# Mutations in a nanobody designed against ClpS

The target is ClpS, the ATP-dependent Clp protease adapter protein, from Cyanophyceae. Plausible as they may look, all structures and binding effects here are computed, not measured.

Target sequence: MSVETILKPSTVRKIAPRYRVLLHNDDFNSMEFVVKVLMETVSSITQPQAVSIMMEAHSNGIALVITCAQEHAEFYCETMNNHGLQSTIEPDE

Starting nanobody: QVQLVESGGGLVQAGGSLRLSCAASGFTVRTTSMYWYRQAPGKEREWVAAILVELGSTEYADSVKGRFTISRDNAKNTVYLQMNSLKPEDTAVYYCYVKLGRDYWGQGTQVTVSA

A model of the two together, with the target as the first chain:
Amino acid sequence: MSVETILKPSTVRKIAPRYRVLLHNDDFNSMEFVVKVLMETVSSITQPQAVSIMMEAHSNGIALVITCAQEHAEFYCETMNNHGLQSTIEPDE
Amino acid sequence: QVQLVESGGGLVQAGGSLRLSCAASGFTVRTTSMYWYRQAPGKEREWVAAILVELGSTEYADSVKGRFTISRDNAKNTVYLQMNSLKPEDTAVYYCYVKLGRDYWGQGTQVTVSA
Repeated sequence: MSVETILKPSTVRKIAPRYRVLLHNDDFNSMEFVVKVLMETVSSITQPQAVSIMMEAHSNGIALVITCAQEHAEFYCETMNNHGLQSTIEPDE
Repeated sequence: QVQLVESGGGLVQAGGSLRLSCAASGFTVRTTSMYWYRQAPGKEREWVAAILVELGSTEYADSVKGRFTISRDNAKNTVYLQMNSLKPEDTAVYYCYVKLGRDYWGQGTQVTVSA
């Protein structure tokens, strides 16, 4: 039996990498449908914010939806794509 | 044929007011969501206001909220942007916009706000 089984602190980083969830411009869906999907997918987004995000994507081709932990970003992106939007994620660096 | 014609722009002193009009033809404003955008010199075009018929609401960019009001007159088939408490930062070309299968933009109307 080892006398000095020294437990080292976990080296797991507490800071999870953050990811940007992006919405791409979409010629098929109505603007109001995009607003509804954004609000349903990311509950923290208010209607004024969802409209602003949608109009930004329309104006510039792409808009930031939210920056969050990787697991949430993947879920939001997949959910938006499943509803017919065009979404991607990228590291927040 | 869908057409949007803006009017009502001009030169106004800071703190003043203007009302922009967007006369629409080829569709009815009563049942169609419509939008105002603006573009300042050297800047990207940005959204200003929306009248959303499905959601039954009006929405505004943070920079104009409380100062600008979008409205419509169904009898004249016209959408308005009432702009109050104008600031030099509001200087831009203002565009009316609708999406009906594709994008339709008006020609724009210049608003200049002097200090």

Numbering runs sequentially along each chain, not by an antibody scheme. The nanobody's CDR1 sets Ser33 against target Glu32, and Tyr35 against target Met31 and Met55. CDR2 spans target Glu32, Lys36, Gln47, Pro48 and Val51, while CDR3 reaches target Asp26, Asp27, Met31 and His58. Framework residues Tyr37, Trp47 and Trp105 line the target helix bearing Met55 and His58.

Each mutant is made from, and compared with, the reference: the best nanobody so far.

1. Tyr35 rests on target Met31 and Met55, and Leu55 on target Glu32 and Lys36. Are Tyr35 to Trp and Leu55 to Thr together likely to harm binding? Prediction: Yes, likely very harmful. No reliable pose emerges. Crowding by the larger ring or loss of leucine's packing could be responsible.

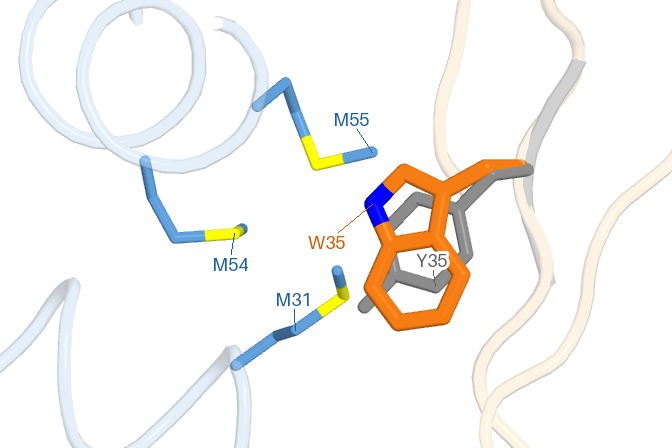
Tyr35 to Trp overlaid on the reference pose, with the old side chain gray, the new orange, and target Met31, Met54 and Met55 blue. Each close-up shows one of several predicted models, with close polar atoms joined by dashes; the text goes by what most predictions agree on, which may be fewer bonds.

2. Glu54 lies against target Glu32, a like charge, and hydrogen-bonds to it through its own backbone. True or false: Glu54 to Leu changes binding very little. Prediction: False; binding deteriorates. The pose is uncertain, but a polar side chain may suit this charged patch despite the apparent repulsion.

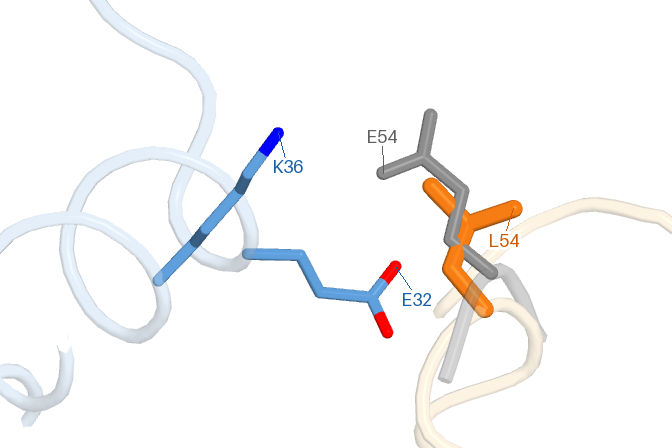
Glu54 to Leu beside target Glu32 and Lys36.

3. Leu52 touches target Glu32. With Leu52 to Phe, would the binder hold on more firmly? Prediction: Yes, more firmly, and this becomes the reference. Phe52 meets both Glu32 and Val51 of the target, probably filling the space between their helices better. The contacts of binder Tyr37 with target Met55 and binder Trp47 with target Ser52 lapse.

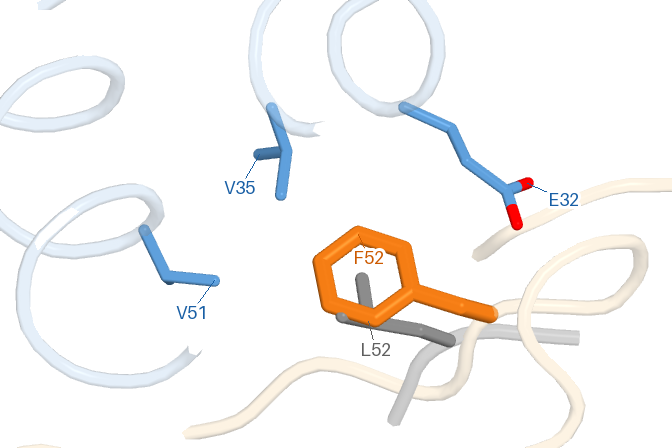
Leu52 to Phe among target Glu32, Val35 and Val51.

4. Phe52 bridges target Glu32 and Val51, while Asp103 grazes target His58. Could Phe52 to Ala with Asp103 to Glu cost the binder some grip? Prediction: Yes, the grip loosens greatly. The binder cannot be placed confidently. A cavity left by the ring is a plausible cause, though neither mutation is isolated.

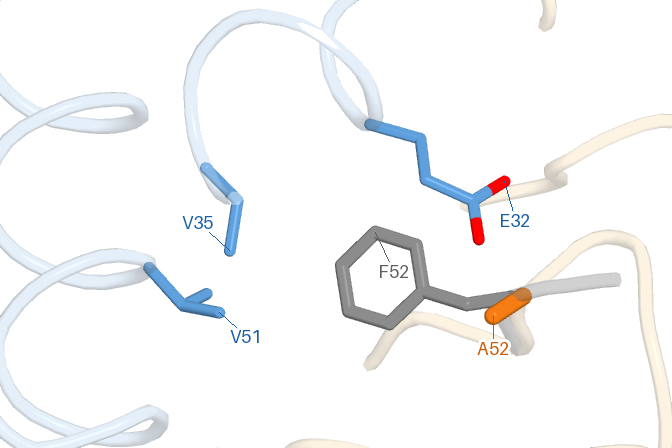
Phe52 to Ala overlaid on the reference pose, near target Glu32, Val35 and Val51.

5. Ser57 and Glu59 hydrogen-bond to target Gln47, Glu59 also covers target Pro48 and Val51, and Gly101 brushes target Asp27. Do Ser57 to Asp, Glu59 to Tyr and Gly101 to Arg leave ClpS bound more firmly? Prediction: No, far less firmly. Tyr59 keeps similar contacts and binder Leu55 gains target Val35 and Gln47, but Asp57 and Arg101 find no stable partner. Losing serine's hydrogen bond may contribute.

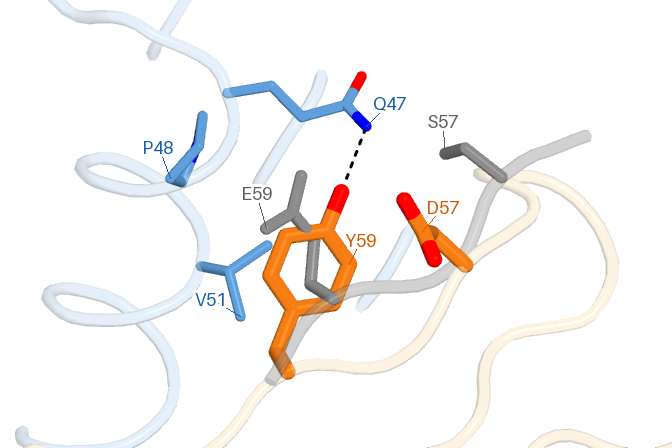
Glu59 to Tyr and Ser57 to Asp by target Gln47, Pro48 and Val51.

6. Val53 only skims target Glu32, as Gly101 does target Asp27. Are Val53 to Pro and Gly101 to Ile likely to be harmful? Prediction: Yes, likely very harmful. No dependable pose results. Adding proline and removing glycine both restrict the backbone, so either loop might be distorted.

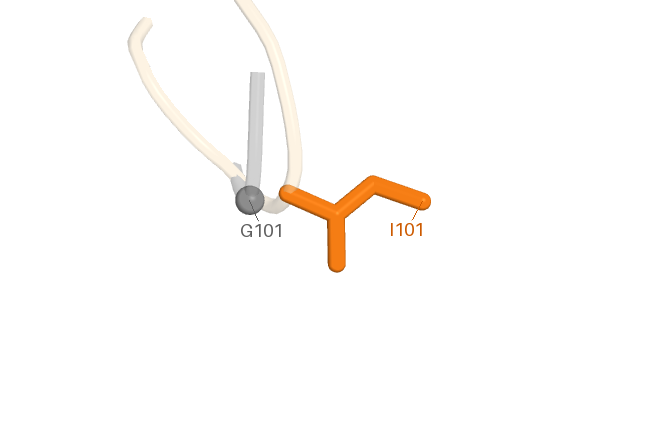
Gly101 to Ile overlaid on the reference pose, with no target residue near enough to draw.

7. Leu55 leans on target Glu32 and Lys36, its backbone hydrogen-bonding to that glutamate. True or false: Leu55 to Ser makes little difference. Prediction: False; binding deteriorates sharply. The pose is unresolved. Serine is probably too small and polar to cover the carbon stretches of those charged side chains.

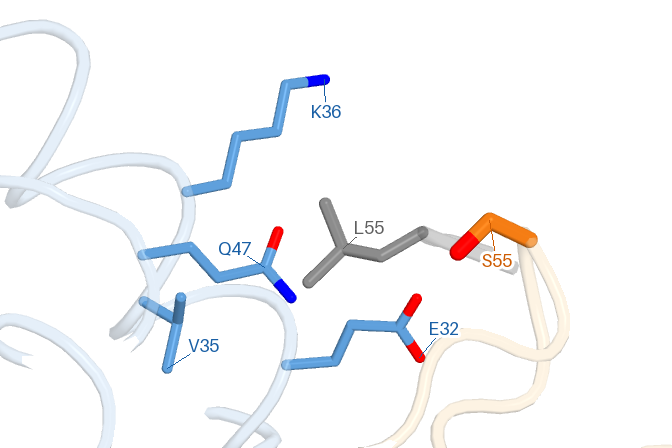
Leu55 to Ser near target Glu32, Val35, Lys36 and Gln47.

8. Phe52 contacts target Glu32 and Val51; Lys99 touches target Asp27 and hydrogen-bonds to the target backbone at Asp26 and Asn29. Given Phe52 to Leu and Lys99 to Asn, would the binder hold more firmly? Prediction: No, less firmly. Leu52 keeps both partners and binder Tyr37 regains target Met55, but Asn99 seems too short to reach the loop. Undoing mutant 3 probably costs something too.

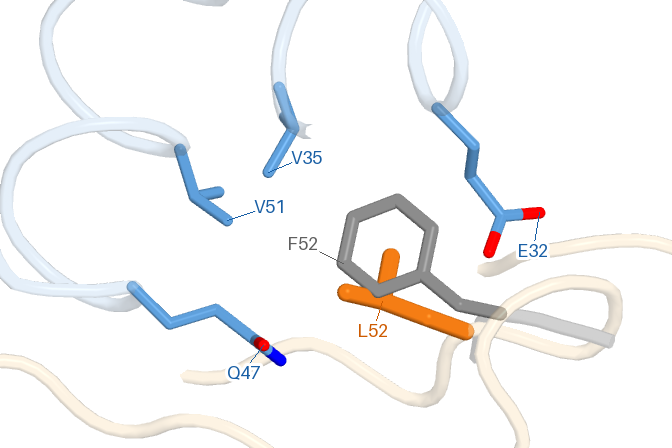
Phe52 to Leu among target Glu32, Val35, Gln47 and Val51.

9. Starting from those same contacts, could Phe52 to Gln with Lys99 to Arg weaken the grip? Prediction: Yes, it loosens greatly. No convincing pose appears. Glutamine gives up hydrophobic surface, and arginine's broad tip may fit the target loop poorly; either could matter.

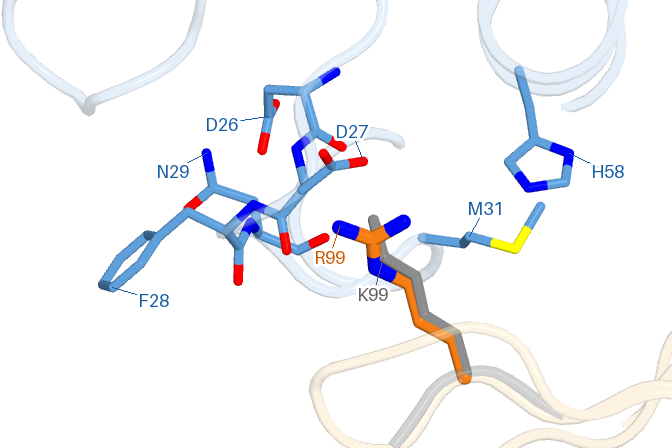
Lys99 to Arg overlaid on the reference pose, by target Asp26 through Asn29, Met31 and His58.

10. Val53 makes only glancing contact with target Glu32. Does Val53 to His leave ClpS more firmly bound? Prediction: No, far less firmly. The pose is uncertain, and so faint a contact hardly explains the loss. Valine may instead support the shape of CDR2.

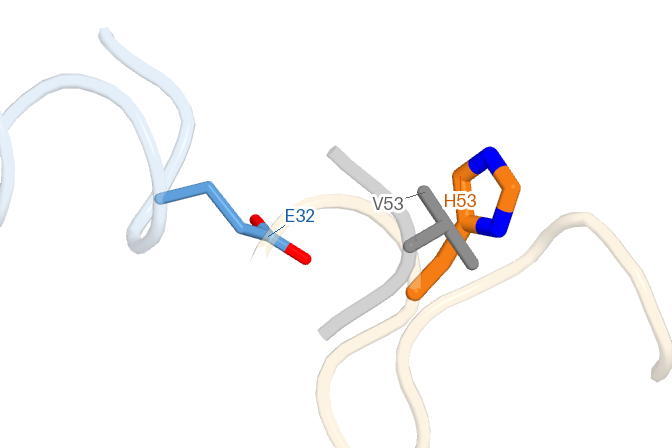
Val53 to His beside target Glu32.

11. Val53 and Glu54 adjoin target Glu32, and in this reference Glu54 also forms a salt bridge with target Lys36. Is Val53 to His plus Glu54 to Gln likely to be harmful? Prediction: Yes, likely very harmful. No trustworthy pose is found. Histidine alone suffices for a large loss, so the effect of removing the charge is unclear.

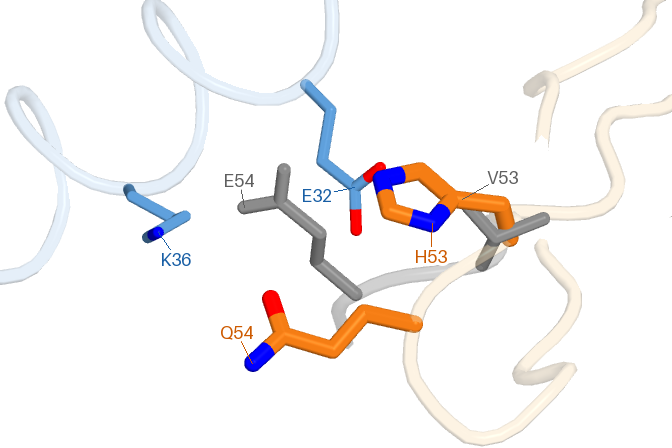
Glu54 to Gln and Val53 to His overlaid on the reference pose, near target Glu32 and Lys36.

12. Tyr35 covers target Met31 and Met55, while Phe52 and Leu55 both press on target Glu32. True or false: Tyr35 to Phe, Phe52 to Ile and Leu55 to Pro together barely alter binding. Prediction: False; binding deteriorates severely. Placement is unreliable. Proline lacks the backbone NH that could bond to target Glu32, though the lost hydroxyl and ring may also count.

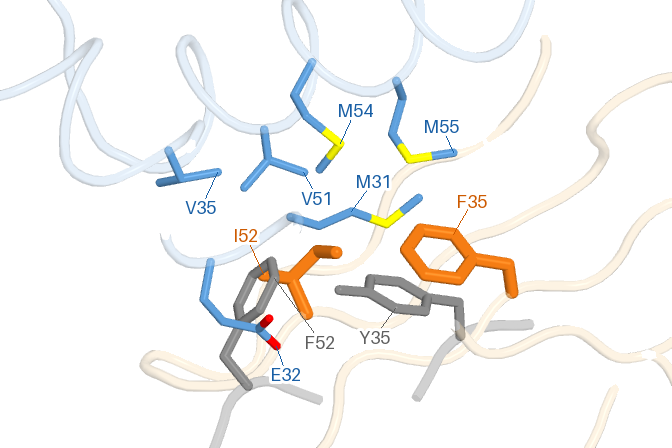
Tyr35 to Phe and Phe52 to Ile amid target Met31, Glu32, Val51 and Met55.

13. Gly56 has no lasting target contact, and Asp103 scarcely reaches target His58. With Gly56 to Arg and Asp103 to Glu, would the binder hold more firmly? Prediction: Yes, more firmly, and both enter the reference. The longer Glu103 hydrogen-bonds to target His58, while Arg56 has no steady partner. Binder Leu55 gains target Val35, and binder Lys99 loses its bond to target Asp26. The new bond or a subtle CDR2 shift could explain the gain.

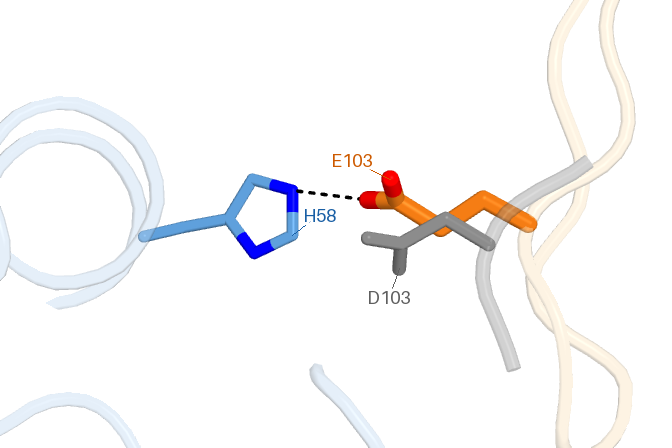
Asp103 to Glu beside target His58.

14. Arg30 and Gly101 make no stable target contact; Glu103 bonds to target His58. Could Arg30 to Ser, Gly101 to Arg and Glu103 to Asp cost some grip? Prediction: No, the grip tightens, and all three carry forward. Ser30 and Arg101 remain unengaged, and Asp103 gives up the hydrogen bond. However, binder Tyr97 now packs against target His58, and binder Lys99 regains target Asp26 and Met31. CDR3 may settle better, though no single mutation can be credited.

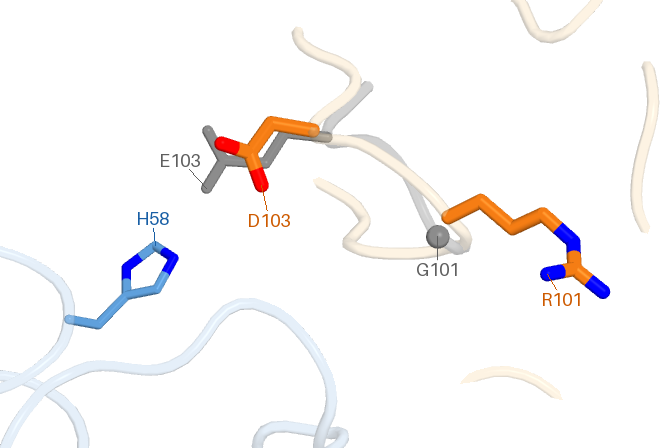
Glu103 to Asp and Gly101 to Arg, with target His58.

15. Phe52 sits between target Glu32 and Val51. Does Phe52 to Tyr leave ClpS bound more firmly? Prediction: No, far less firmly. No clear pose remains. The only addition is a hydroxyl, suggesting a snug site with no room or bonding partner for it.

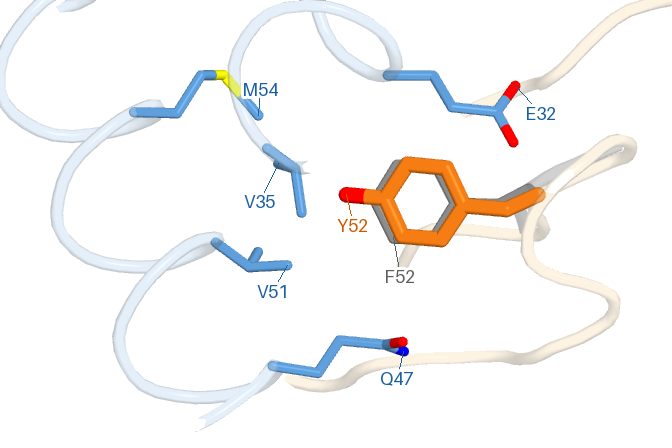
Phe52 to Tyr among target Glu32, Val35, Gln47, Val51 and Met54.

16. Ser57 hydrogen-bonds to target Gln47. Is Ser57 to Gln likely to harm binding? Prediction: Yes, likely very harmful. The pose is doubtful. Glutamine can also form hydrogen bonds, so its extra length is the likelier problem.

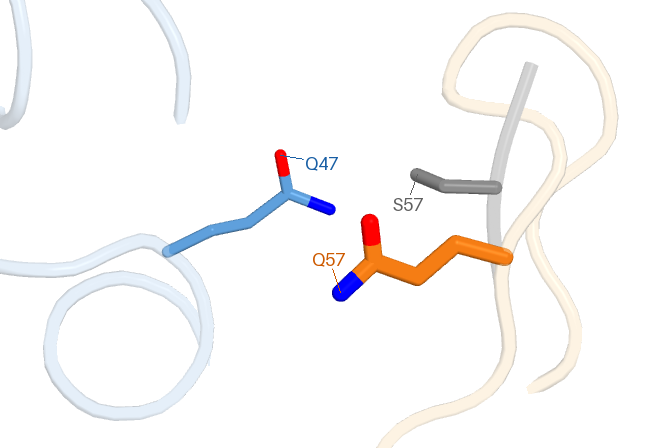
Ser57 to Gln beside target Gln47.

17. Arg56 lacks a steady target partner, and Asp103 just brushes target His58. True or false: Arg56 to Lys with Asp103 to Glu changes binding very little. Prediction: True, and the reference stands. Lys56 keeps the charge without engaging ClpS. Glu103 again hydrogen-bonds to target His58, which suggests that this bond adds little.

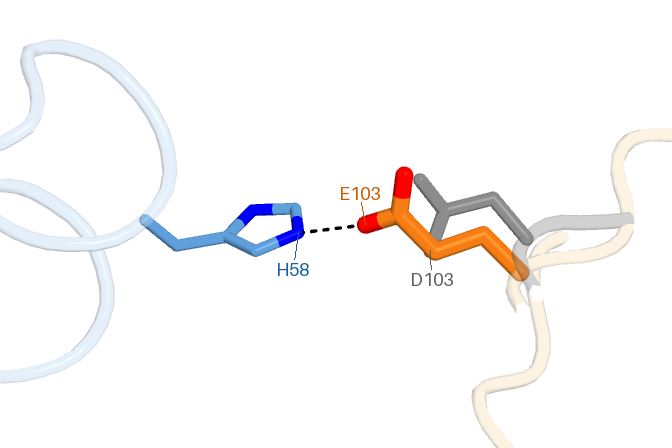
Asp103 to Glu next to target His58.

18. Phe52 and Leu55 together cover target Glu32, Val35, Lys36 and Val51; Tyr97 rests on target Met31 and His58, hydrogen-bonding to the latter. Would Phe52 to Met, Leu55 to Ser and Tyr97 to Trp give a firmer hold? Prediction: No, a far weaker one. No credible pose emerges. Ser55, damaging alone in mutant 7, could account for this, leaving the other mutations hard to judge.

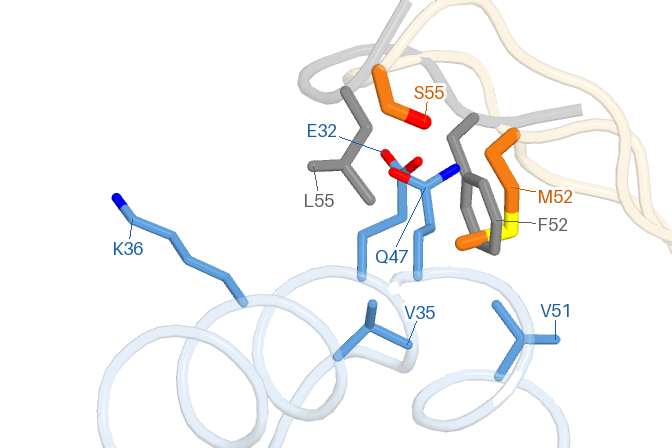
Leu55 to Ser and Phe52 to Met near target Glu32, Val35, Lys36, Gln47 and Val51.

19. Ser33 and the Leu55 backbone hydrogen-bond to target Glu32, and Ser57 to target Gln47. Could Ser33 to Thr, Leu55 to Lys and Ser57 to Gly cost some grip? Prediction: Yes, it loosens greatly. The binder adopts a different pose, with Thr33 bonding to the target backbone at Asn82 and Gly84, and Lys55 and Gly57 disengaged. Disturbing several anchors at once probably undermines the original fit.

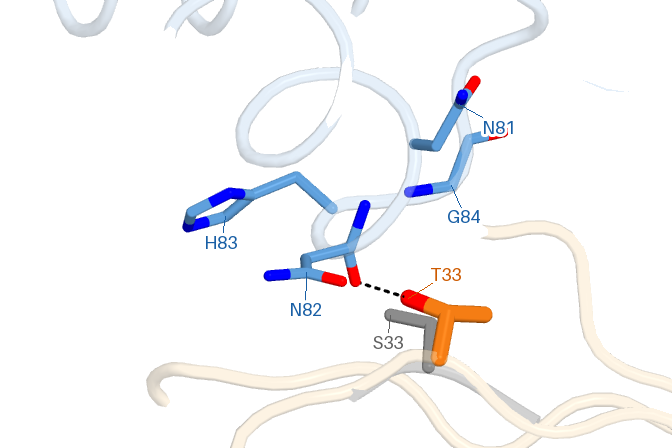
Ser33 to Thr near target Asn81 through Gly84, with the reference binder overlaid on the new pose.

The best design overall is mutant 14, predicted to bind far better than the start, with moderate confidence in its interface. It carries Arg30 to Ser, Leu52 to Phe, Gly56 to Arg and Gly101 to Arg.

Final nanobody: QVQLVESGGGLVQAGGSLRLSCAASGFTVSTTSMYWYRQAPGKEREWVAAIFVELRSTEYADSVKGRFTISRDNAKNTVYLQMNSLKPEDTAVYYCYVKLRRDYWGQGTQVTVSA

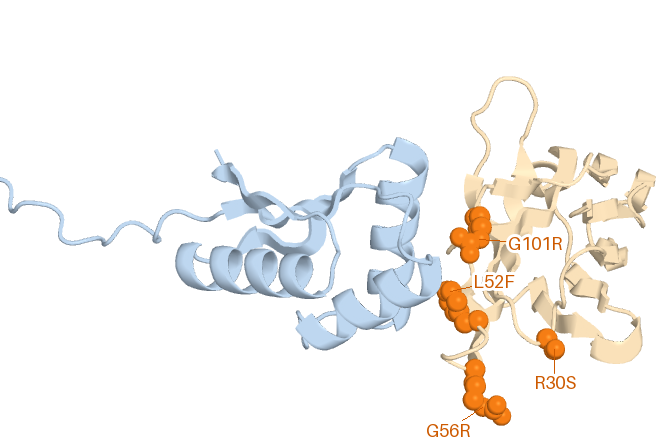
The final complex, with ClpS pale blue, the nanobody pale orange and side chains that differ from the start as orange spheres.

Against ClpS, the predictions favor a CDR2 closely fitted around target Glu32. That means a plain aromatic Phe52 reaching target Val51, a compact Val53, a polar Glu54 near target Lys36, a hydrophobic Leu55 over target Val35 and Lys36, and a small Ser57 bonding to target Gln47. The modelled interface also uses aromatic Tyr35, Trp47 and Tyr97 over target Met31, Met55 and His58, plus hydrogen bonds from binder Ser33, Glu59 and the long Lys99, though none of these is mutated alone. Binder position 103 appears to accept either acid, and the changes at 30, 56 and 101 are favored only as parts of combinations. The predictions argue against a hydroxyl on the ring at 52, histidine at 53, leucine at 54, a small polar residue at 55 and a longer side chain at 57.